Mutating a minibinder against a NACHT-associated protein

The target is the NACHT C-terminal Cysteine and Histidine-containing domain-containing protein from Picosynechococcus sp. PCC 7003.

Target sequence: MQTDTISQTLPARRRTAKRISERSLQPKSSREQALASQSLLKKLNKETNLDQRTRLVARLSAYVPDHPEIIPNLLTALRQARRKSTLKLAVDTLGQLIDLEQLPLVLPQVKHIYQTVTPNSPNRRYCYKLLWDWSKTLPYEAFQQAWSSC

Starting binder sequence: MSERIRRKIERLRRRIARLERKLEELLEEASSSSDSEAYRRRARQFLEDIDEFFDLLYDDDYDFDDIDFSDFYESDFFELTLKLMRFVREDAQ

A model of the two together, with the target as the first chain:
Amino acid sequence: MQTDTISQTLPARRRTAKRISERSLQPKSSREQALASQSLLKKLNKETNLDQRTRLVARLSAYVPDHPEIIPNLLTALRQARRKSTLKLAVDTLGQLIDLEQLPLVLPQVKHIYQTVTPNSPNRRYCYKLLWDWSKTLPYEAFQQAWSSC
Amino acid sequence: MSERIRRKIERLRRRIARLERKLEELLEEASSSSDSEAYRRRARQFLEDIDEFFDLLYDDDYDFDDIDFSDFYESDFFELTLKLMRFVREDAQ
């Protein structure tokens, strides 16, 4: 009795923008997740453009956040992307994805990229932003241990 | 380079210089003043000023390719700012 109220009431629910995260984050059934992730992986295997690969792994992270291709591609974007939109997507995705368990593994790589890219590049500016956000939002000791270990 | 762009570059350089001077002052005073509430309030305000500066740099409306940030990024500014966080963050004591 309640299956058709959602789509037909979209105009009445226009002020649910703050609940968009529930819809964008809601897991599908296991079969639907597998099909979506398979489609993204097929596209990723054929894609050679850095900006497109970054978009694909950012989308993949919503379905399979621990997939081994995600973090390396995001780090490559920080190092090599020339488009600010691609750099911003990489920063935003890493900021959402990396938790305390992964921080010791990922932060040293971001620090190295920050230290080695051209000083006046947008790449350095966006790495700086990511490191700054982590330093503010994650527990102080966890950030300092990861920062100091490299 | 147009005069409008030159003025924007000069305003940004002055803001960076103010941030660097403020950081230097706070670090020089840390050994004698870091226990005072007045010092902690100034340090906290400085970190908020840095936050605003990075929001500005994250703005896609600017083309910063013509601006030389080398001195800012090579000055250890970030690492020194992390040292300052020790006096502001509750979980850092």

Nothing here is measured in a lab: every structure and every outcome is a computed prediction.

1. Binder F54 rests on target Y128 and W132. Binder Y58 touches target K88, Y126 and K129 and hydrogen-bonds to D92, while binder R89 bonds to the target backbone at S135 and L138 and lies against Y140. Do F54V, Y58A and R89Y together favour or disfavour binding? Prediction: They disfavour it, so the starting binder remains the parent sequence. A58 gives up target K88 and D92, and Y89 keeps only Y140. Smaller side chains and lost hydrogen bonds may both contribute.

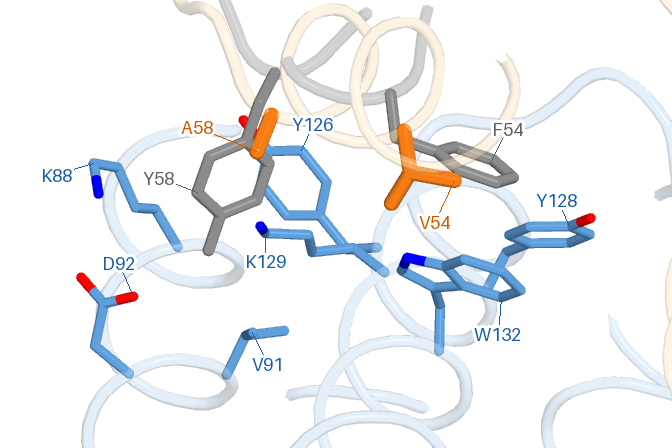
Y58A and F54V near target Y126, Y128 and W132, with old side chains gray, new ones orange and target residues blue. Only one of the repeated predictions is pictured each time, with dashes for its possible hydrogen bonds; the text counts only contacts that most of the models share.

2. Binder I67 grazes target N120, binder F78 nestles among target Y128, L131, W132 and W147, and binder E79 also touches W147. Would I67L, F78W and E79K hurt the binder's grip? Prediction: Yes, they would weaken it greatly. No reliable bound arrangement emerges. Tryptophan may be too bulky for this hydrophobic site, but the other mutations could also be responsible.

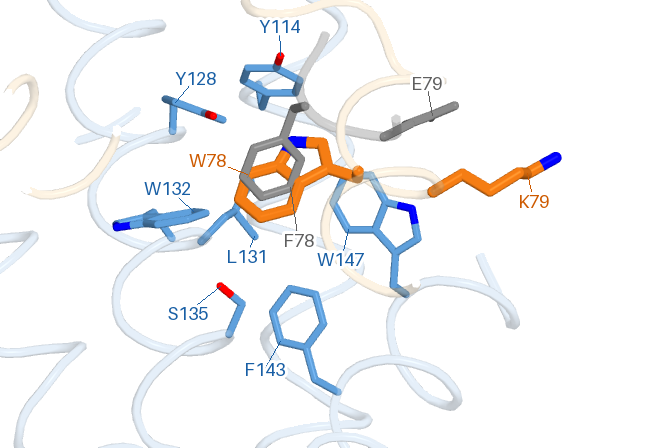
F78W and E79K with target Y128, L131, W132 and W147.

3. Binder Y58 touches target K88, Y126 and K129 and bonds to D92, while binder S75, in helix 3, has no steady partner. Would Y58F with S75E be affinity-maturing? Prediction: Yes, the pair matures affinity, and both join the parent sequence. F58 lies against target R125, Y126 and K129. E75 hydrogen-bonds to target Q115 and makes a backbone hydrogen bond with Y114. This added foothold plausibly helps, though neither mutation is tested alone.

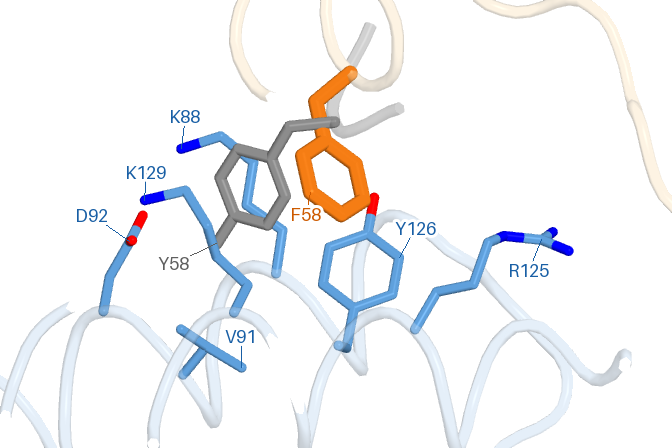
Y58F with target K88, D92, R125, Y126 and K129.

4. Binder F58, in helix 2, lies against target R125, Y126 and K129, and binder loop residue S70 meets target P119. What is the effect of F58M with S70L on binding? Prediction: Negative. Both positions keep their partners, but the binder's loop loses salt bridges to target K84 and R125. Either mutation may shift that loop.

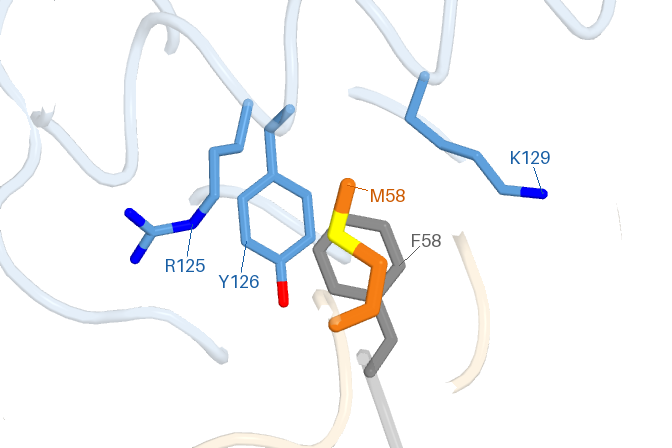
F58M beside target R125, Y126 and K129.

5. Binder F78 contacts target Y128, L131, W132, F143 and W147, while binder R89 holds target S135, L138 and Y140. Do F78A and R89V favour or disfavour binding? Prediction: They strongly disfavour it. The binder cannot be placed with confidence. Alanine probably leaves a hydrophobic cavity, and valine's side chain cannot supply arginine's hydrogen bonds.

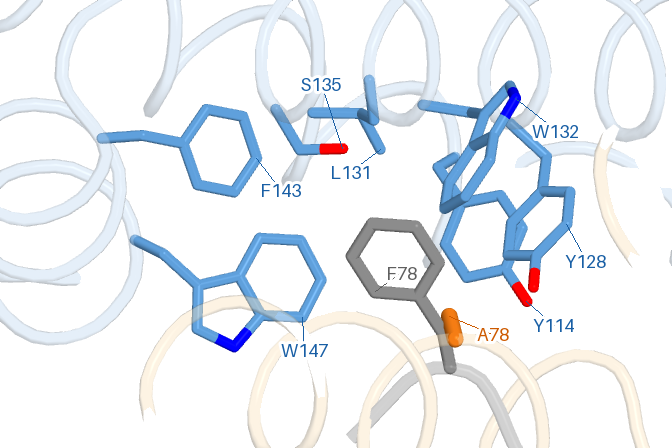
F78A amid target Y128, L131, W132, F143 and W147.

6. Binder T81, in helix 3, leans on target W132. Would T81S hurt the binder's grip? Prediction: Yes, it would weaken binding. Serine still reaches W132, but binder E75 loses its hold on target Y114. Threonine's extra methyl group may help seat the helix.

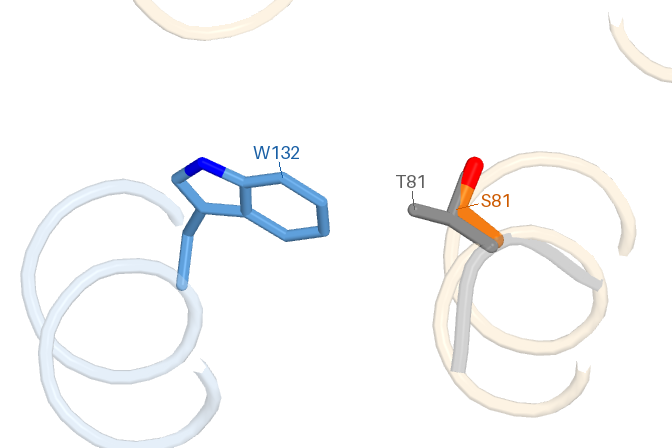
T81S next to target W132.

7. Binder L82, in helix 3, sits against target F143 and W147. Would L82Y count as affinity-maturing? Prediction: No, it erodes affinity sharply. Tyrosine keeps both partners and adds target Q144, yet binder E75 loses packing against target Y114, and binder D91 loses its bond to target Y140. The larger side chain probably pushes the helix out of position.

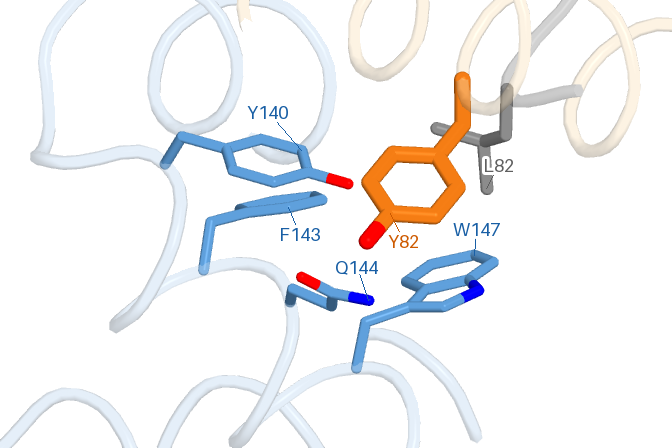
L82Y near target F143, Q144 and W147, with the old binder laid onto the new pose.

8. Binder loop residue Y73 rests on target R125 and Y128 and makes a backbone hydrogen bond with Y114. What does Y73F do to binding? Prediction: Positive. The mutation enters the parent sequence. F73 keeps the same contacts, while the loop trades salt bridges with target K84 and R125 for backbone hydrogen bonds. Removing the hydroxyl may let the loop settle more comfortably.

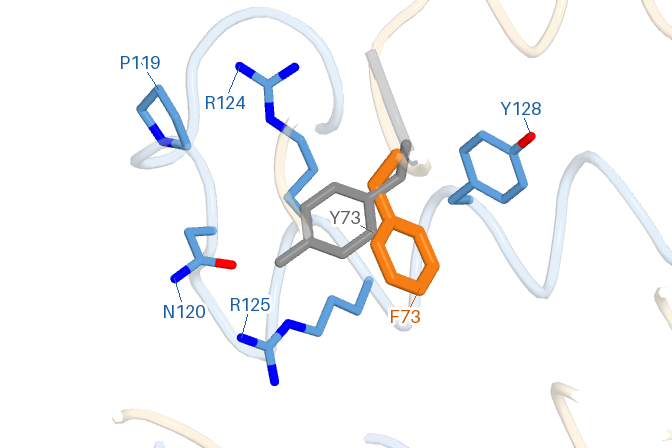
Y73F with target R124, R125 and Y128.

9. Binder D60 makes a backbone hydrogen bond with target K84, and binder M85 spans target W132, S135 and Y140. Do D60T and M85A favour or disfavour binding? Prediction: They disfavour it heavily. T60 only brushes K84, and A85 has no lasting contact. Losing methionine's reach is a likely cause, although this trial cannot separate the two mutations.

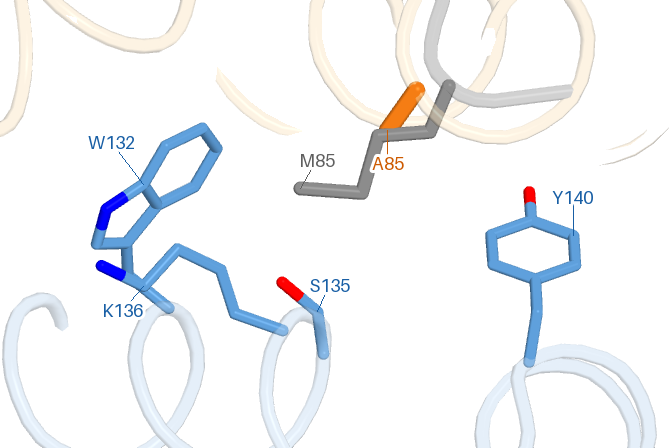
M85A facing target W132, S135, K136 and Y140.

10. Binder D51 hydrogen-bonds to target W132 and forms a salt bridge with K136. Binder I67 makes backbone hydrogen bonds with target N120 and R125. Would D51S with I67W hurt the grip? Prediction: Yes, it would loosen it. S51 offers just a hydrogen bond to K136, and W67 merely skims N120 and R125. The missing charge and a disturbed loop could each matter.

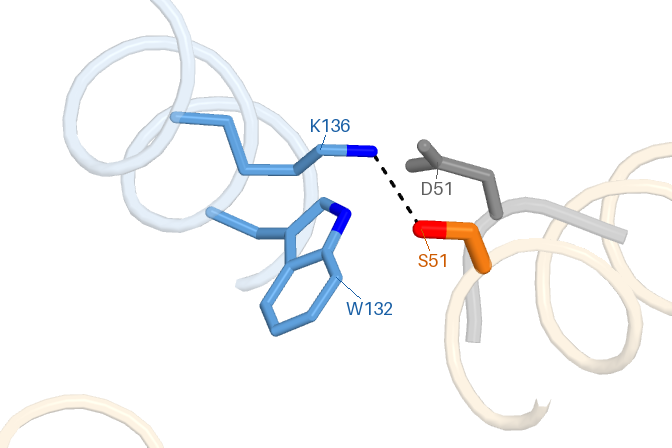
D51S beside target W132 and K136.

11. Binder I50 rests on target W132, while binder F77 and T81 lightly touch target Y128 and W132, respectively. Would I50K, F77N and T81S mature affinity? Prediction: No, they erode it. K50 and N77 both hydrogen-bond to Y128, and K50 and S81 meet W132. The new bonds may not repay the cost of burying polar groups, and T81S is already unfavourable alone in trial 6.

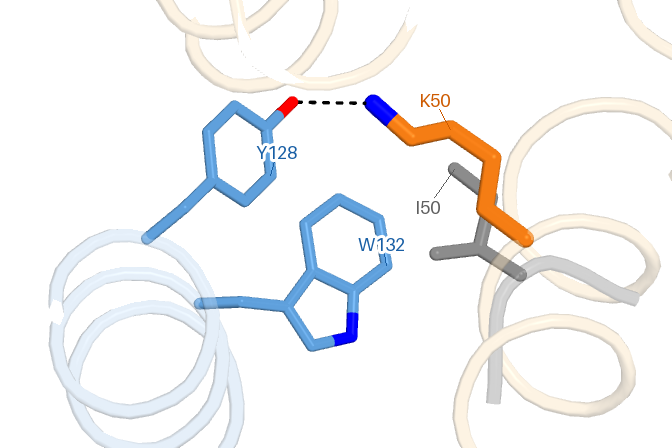
I50K near target Y128 and W132.

12. Binder S70 grazes target N120, and binder F73 engages target Y114, R125 and Y128. How do S70Y and F73V affect binding? Prediction: Negative, and strongly so. Y70 reaches target P119, but V73 retains only Y128, and the loop loses backbone bonds to target K84 and N120. Valine is probably too short to replace the ring.

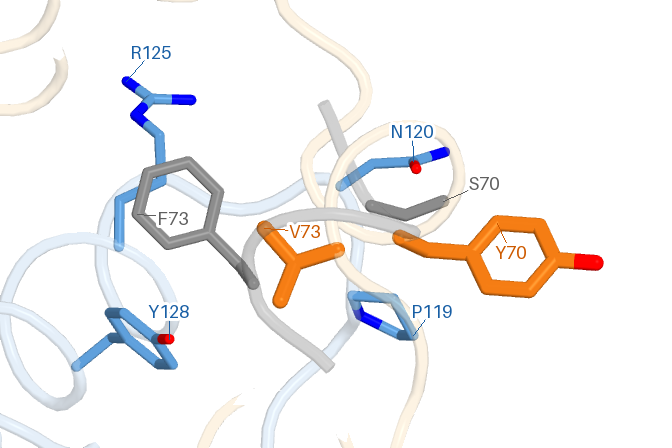
F73V and S70Y with target P119, N120, R125 and Y128.

13. Binder M85 extends from helix 3 to target W132, S135 and Y140. Does M85A alone favour or disfavour binding? Prediction: It greatly disfavours it. Alanine holds none of those partners, which suggests that the long hydrophobic side chain is an anchor. This mutation could account for trial 9 without D60T.

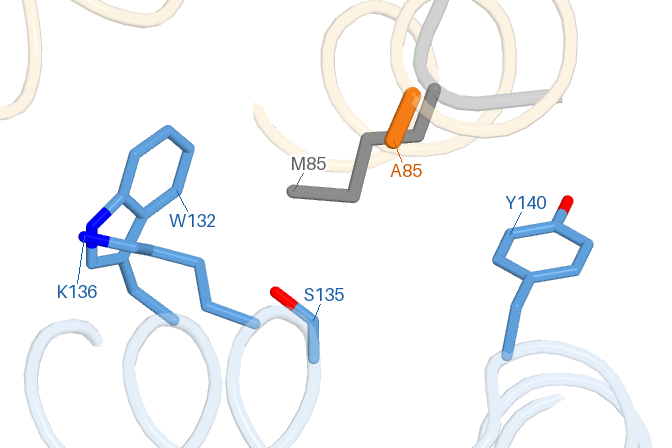
M85A with target W132, S135, K136 and Y140.

14. Binder R42 has no steady partner, binder S70 brushes target N120, and binder D91 hydrogen-bonds to the backbone of target Y140. Would R42K, S70R and D91T hurt the grip? Prediction: Yes, they would weaken binding. R70 settles against N120, but neither K42 nor T91 holds the target. The lost bond to Y140 is one plausible cause.

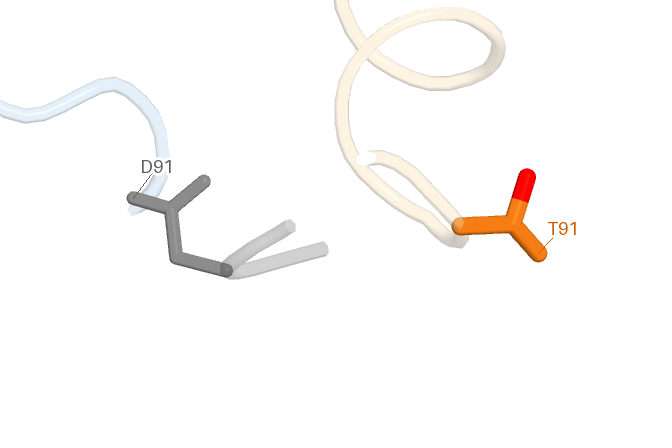
D91T, with the old binder laid onto the new pose and no target residue near enough to draw.

15. In the binder's loop, D61 and S70 graze target K84 and N120, respectively, and binder E74 forms a salt bridge with target R124. Would D61E, S70R and E74S be affinity-maturing? Prediction: Yes, they mature affinity, and all three join the parent sequence. E61 still only grazes K84, R70 lies against target P119 and N120, and S74 makes a backbone hydrogen bond with target Y114. A better-fitting loop may outweigh the lost salt bridge. S70R also appears in trial 14, so it does not guarantee a gain.

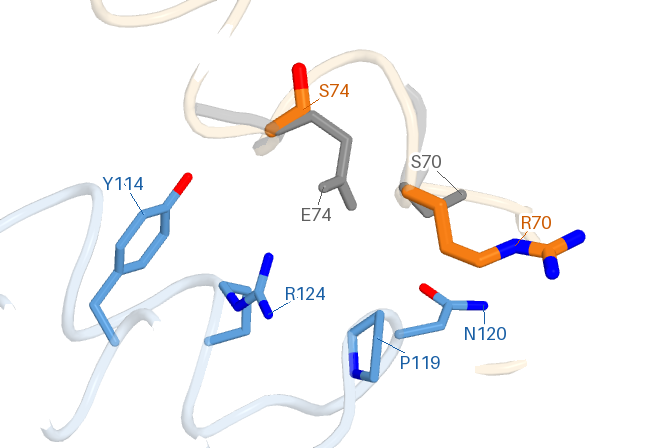
E74S and S70R near target Y114, P119, N120 and R124.

16. Binder L47 and D51 contact target W132, with D51 also pairing with target K136. Binder F73 engages target Y114, R125 and Y128. What is the effect of L47F, D51E and F73H on binding? Prediction: Negative, by a wide margin. F47 and E51 keep those partners, but E51 comes close to target D133, and H73 loses Y128. Like-charge repulsion and poorer ring packing are both plausible reasons.

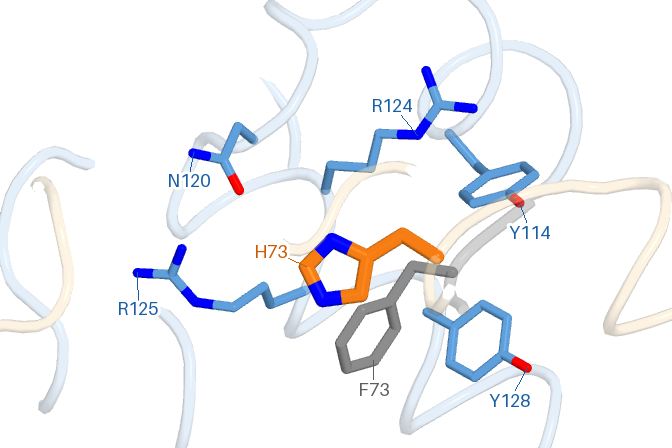
F73H near target Y114, R125 and Y128, with the old binder laid onto the new pose.

17. Binder D68 skims target N120. Binder S74 and E75 make backbone hydrogen bonds with target Y114, and E75 also contacts target Q115 and W147. Do D68E, S74P and E75V favour or disfavour binding? Prediction: They strongly disfavour it. E68 has no steady partner, both bonds to Y114 disappear, and V75 touches only Y114. Proline lacks a backbone NH and valine lacks a polar tip, which may explain the loss.

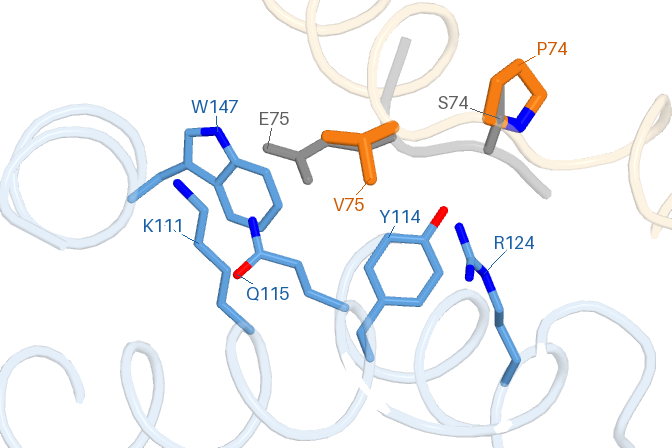
E75V and S74P with target Y114, Q115, R124 and W147.

The best design comes from trial 15 and carries Y58F, D61E, S70R, Y73F, E74S and S75E. It is predicted to bind far better than the starting binder, and its interface is modelled with confidence.

Final binder sequence: MSERIRRKIERLRRRIARLERKLEELLEEASSSSDSEAYRRRARQFLEDIDEFFDLLFDDEYDFDDIDFRDFFSEDFFELTLKLMRFVREDAQ

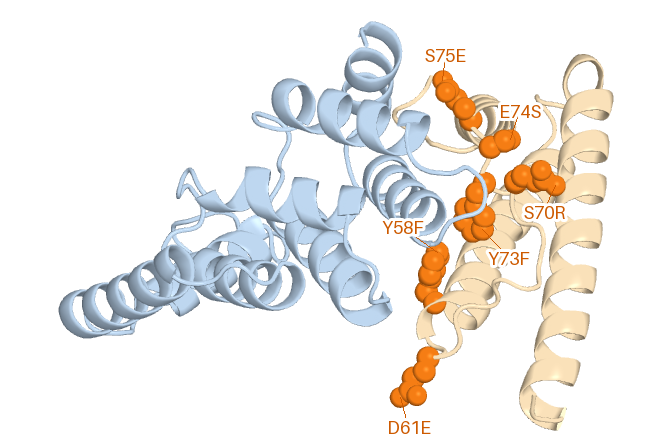
The final complex, with the target pale blue, the binder pale orange and side chains that differ from the start as orange spheres.

The predictions favour a close hydrophobic fit over target Y128, W132, Y140, F143 and W147, supplied by binder I50, F54, F78, T81, L82 and M85. Single mutations give the clearest guidance: threonine over serine at 81, leucine over the bulkier tyrosine at 82, and long methionine over alanine at 85. Phenylalanine is also preferred at binder position 73 and, judging from combined mutations, at 58 and 78.

Around this core, the favoured design uses polar side chains. Binder D51 pairs with target K136, binder S74 and E75 hold the patch at target Y114 and Q115, and binder R89 and D91 bond to the target backbone from S135 to Y140. The predictions argue against shrinking or overfilling the hydrophobic anchors. More tentatively, they discourage polar replacements beside target Y128, an acidic group near target D133, and proline at binder position 74.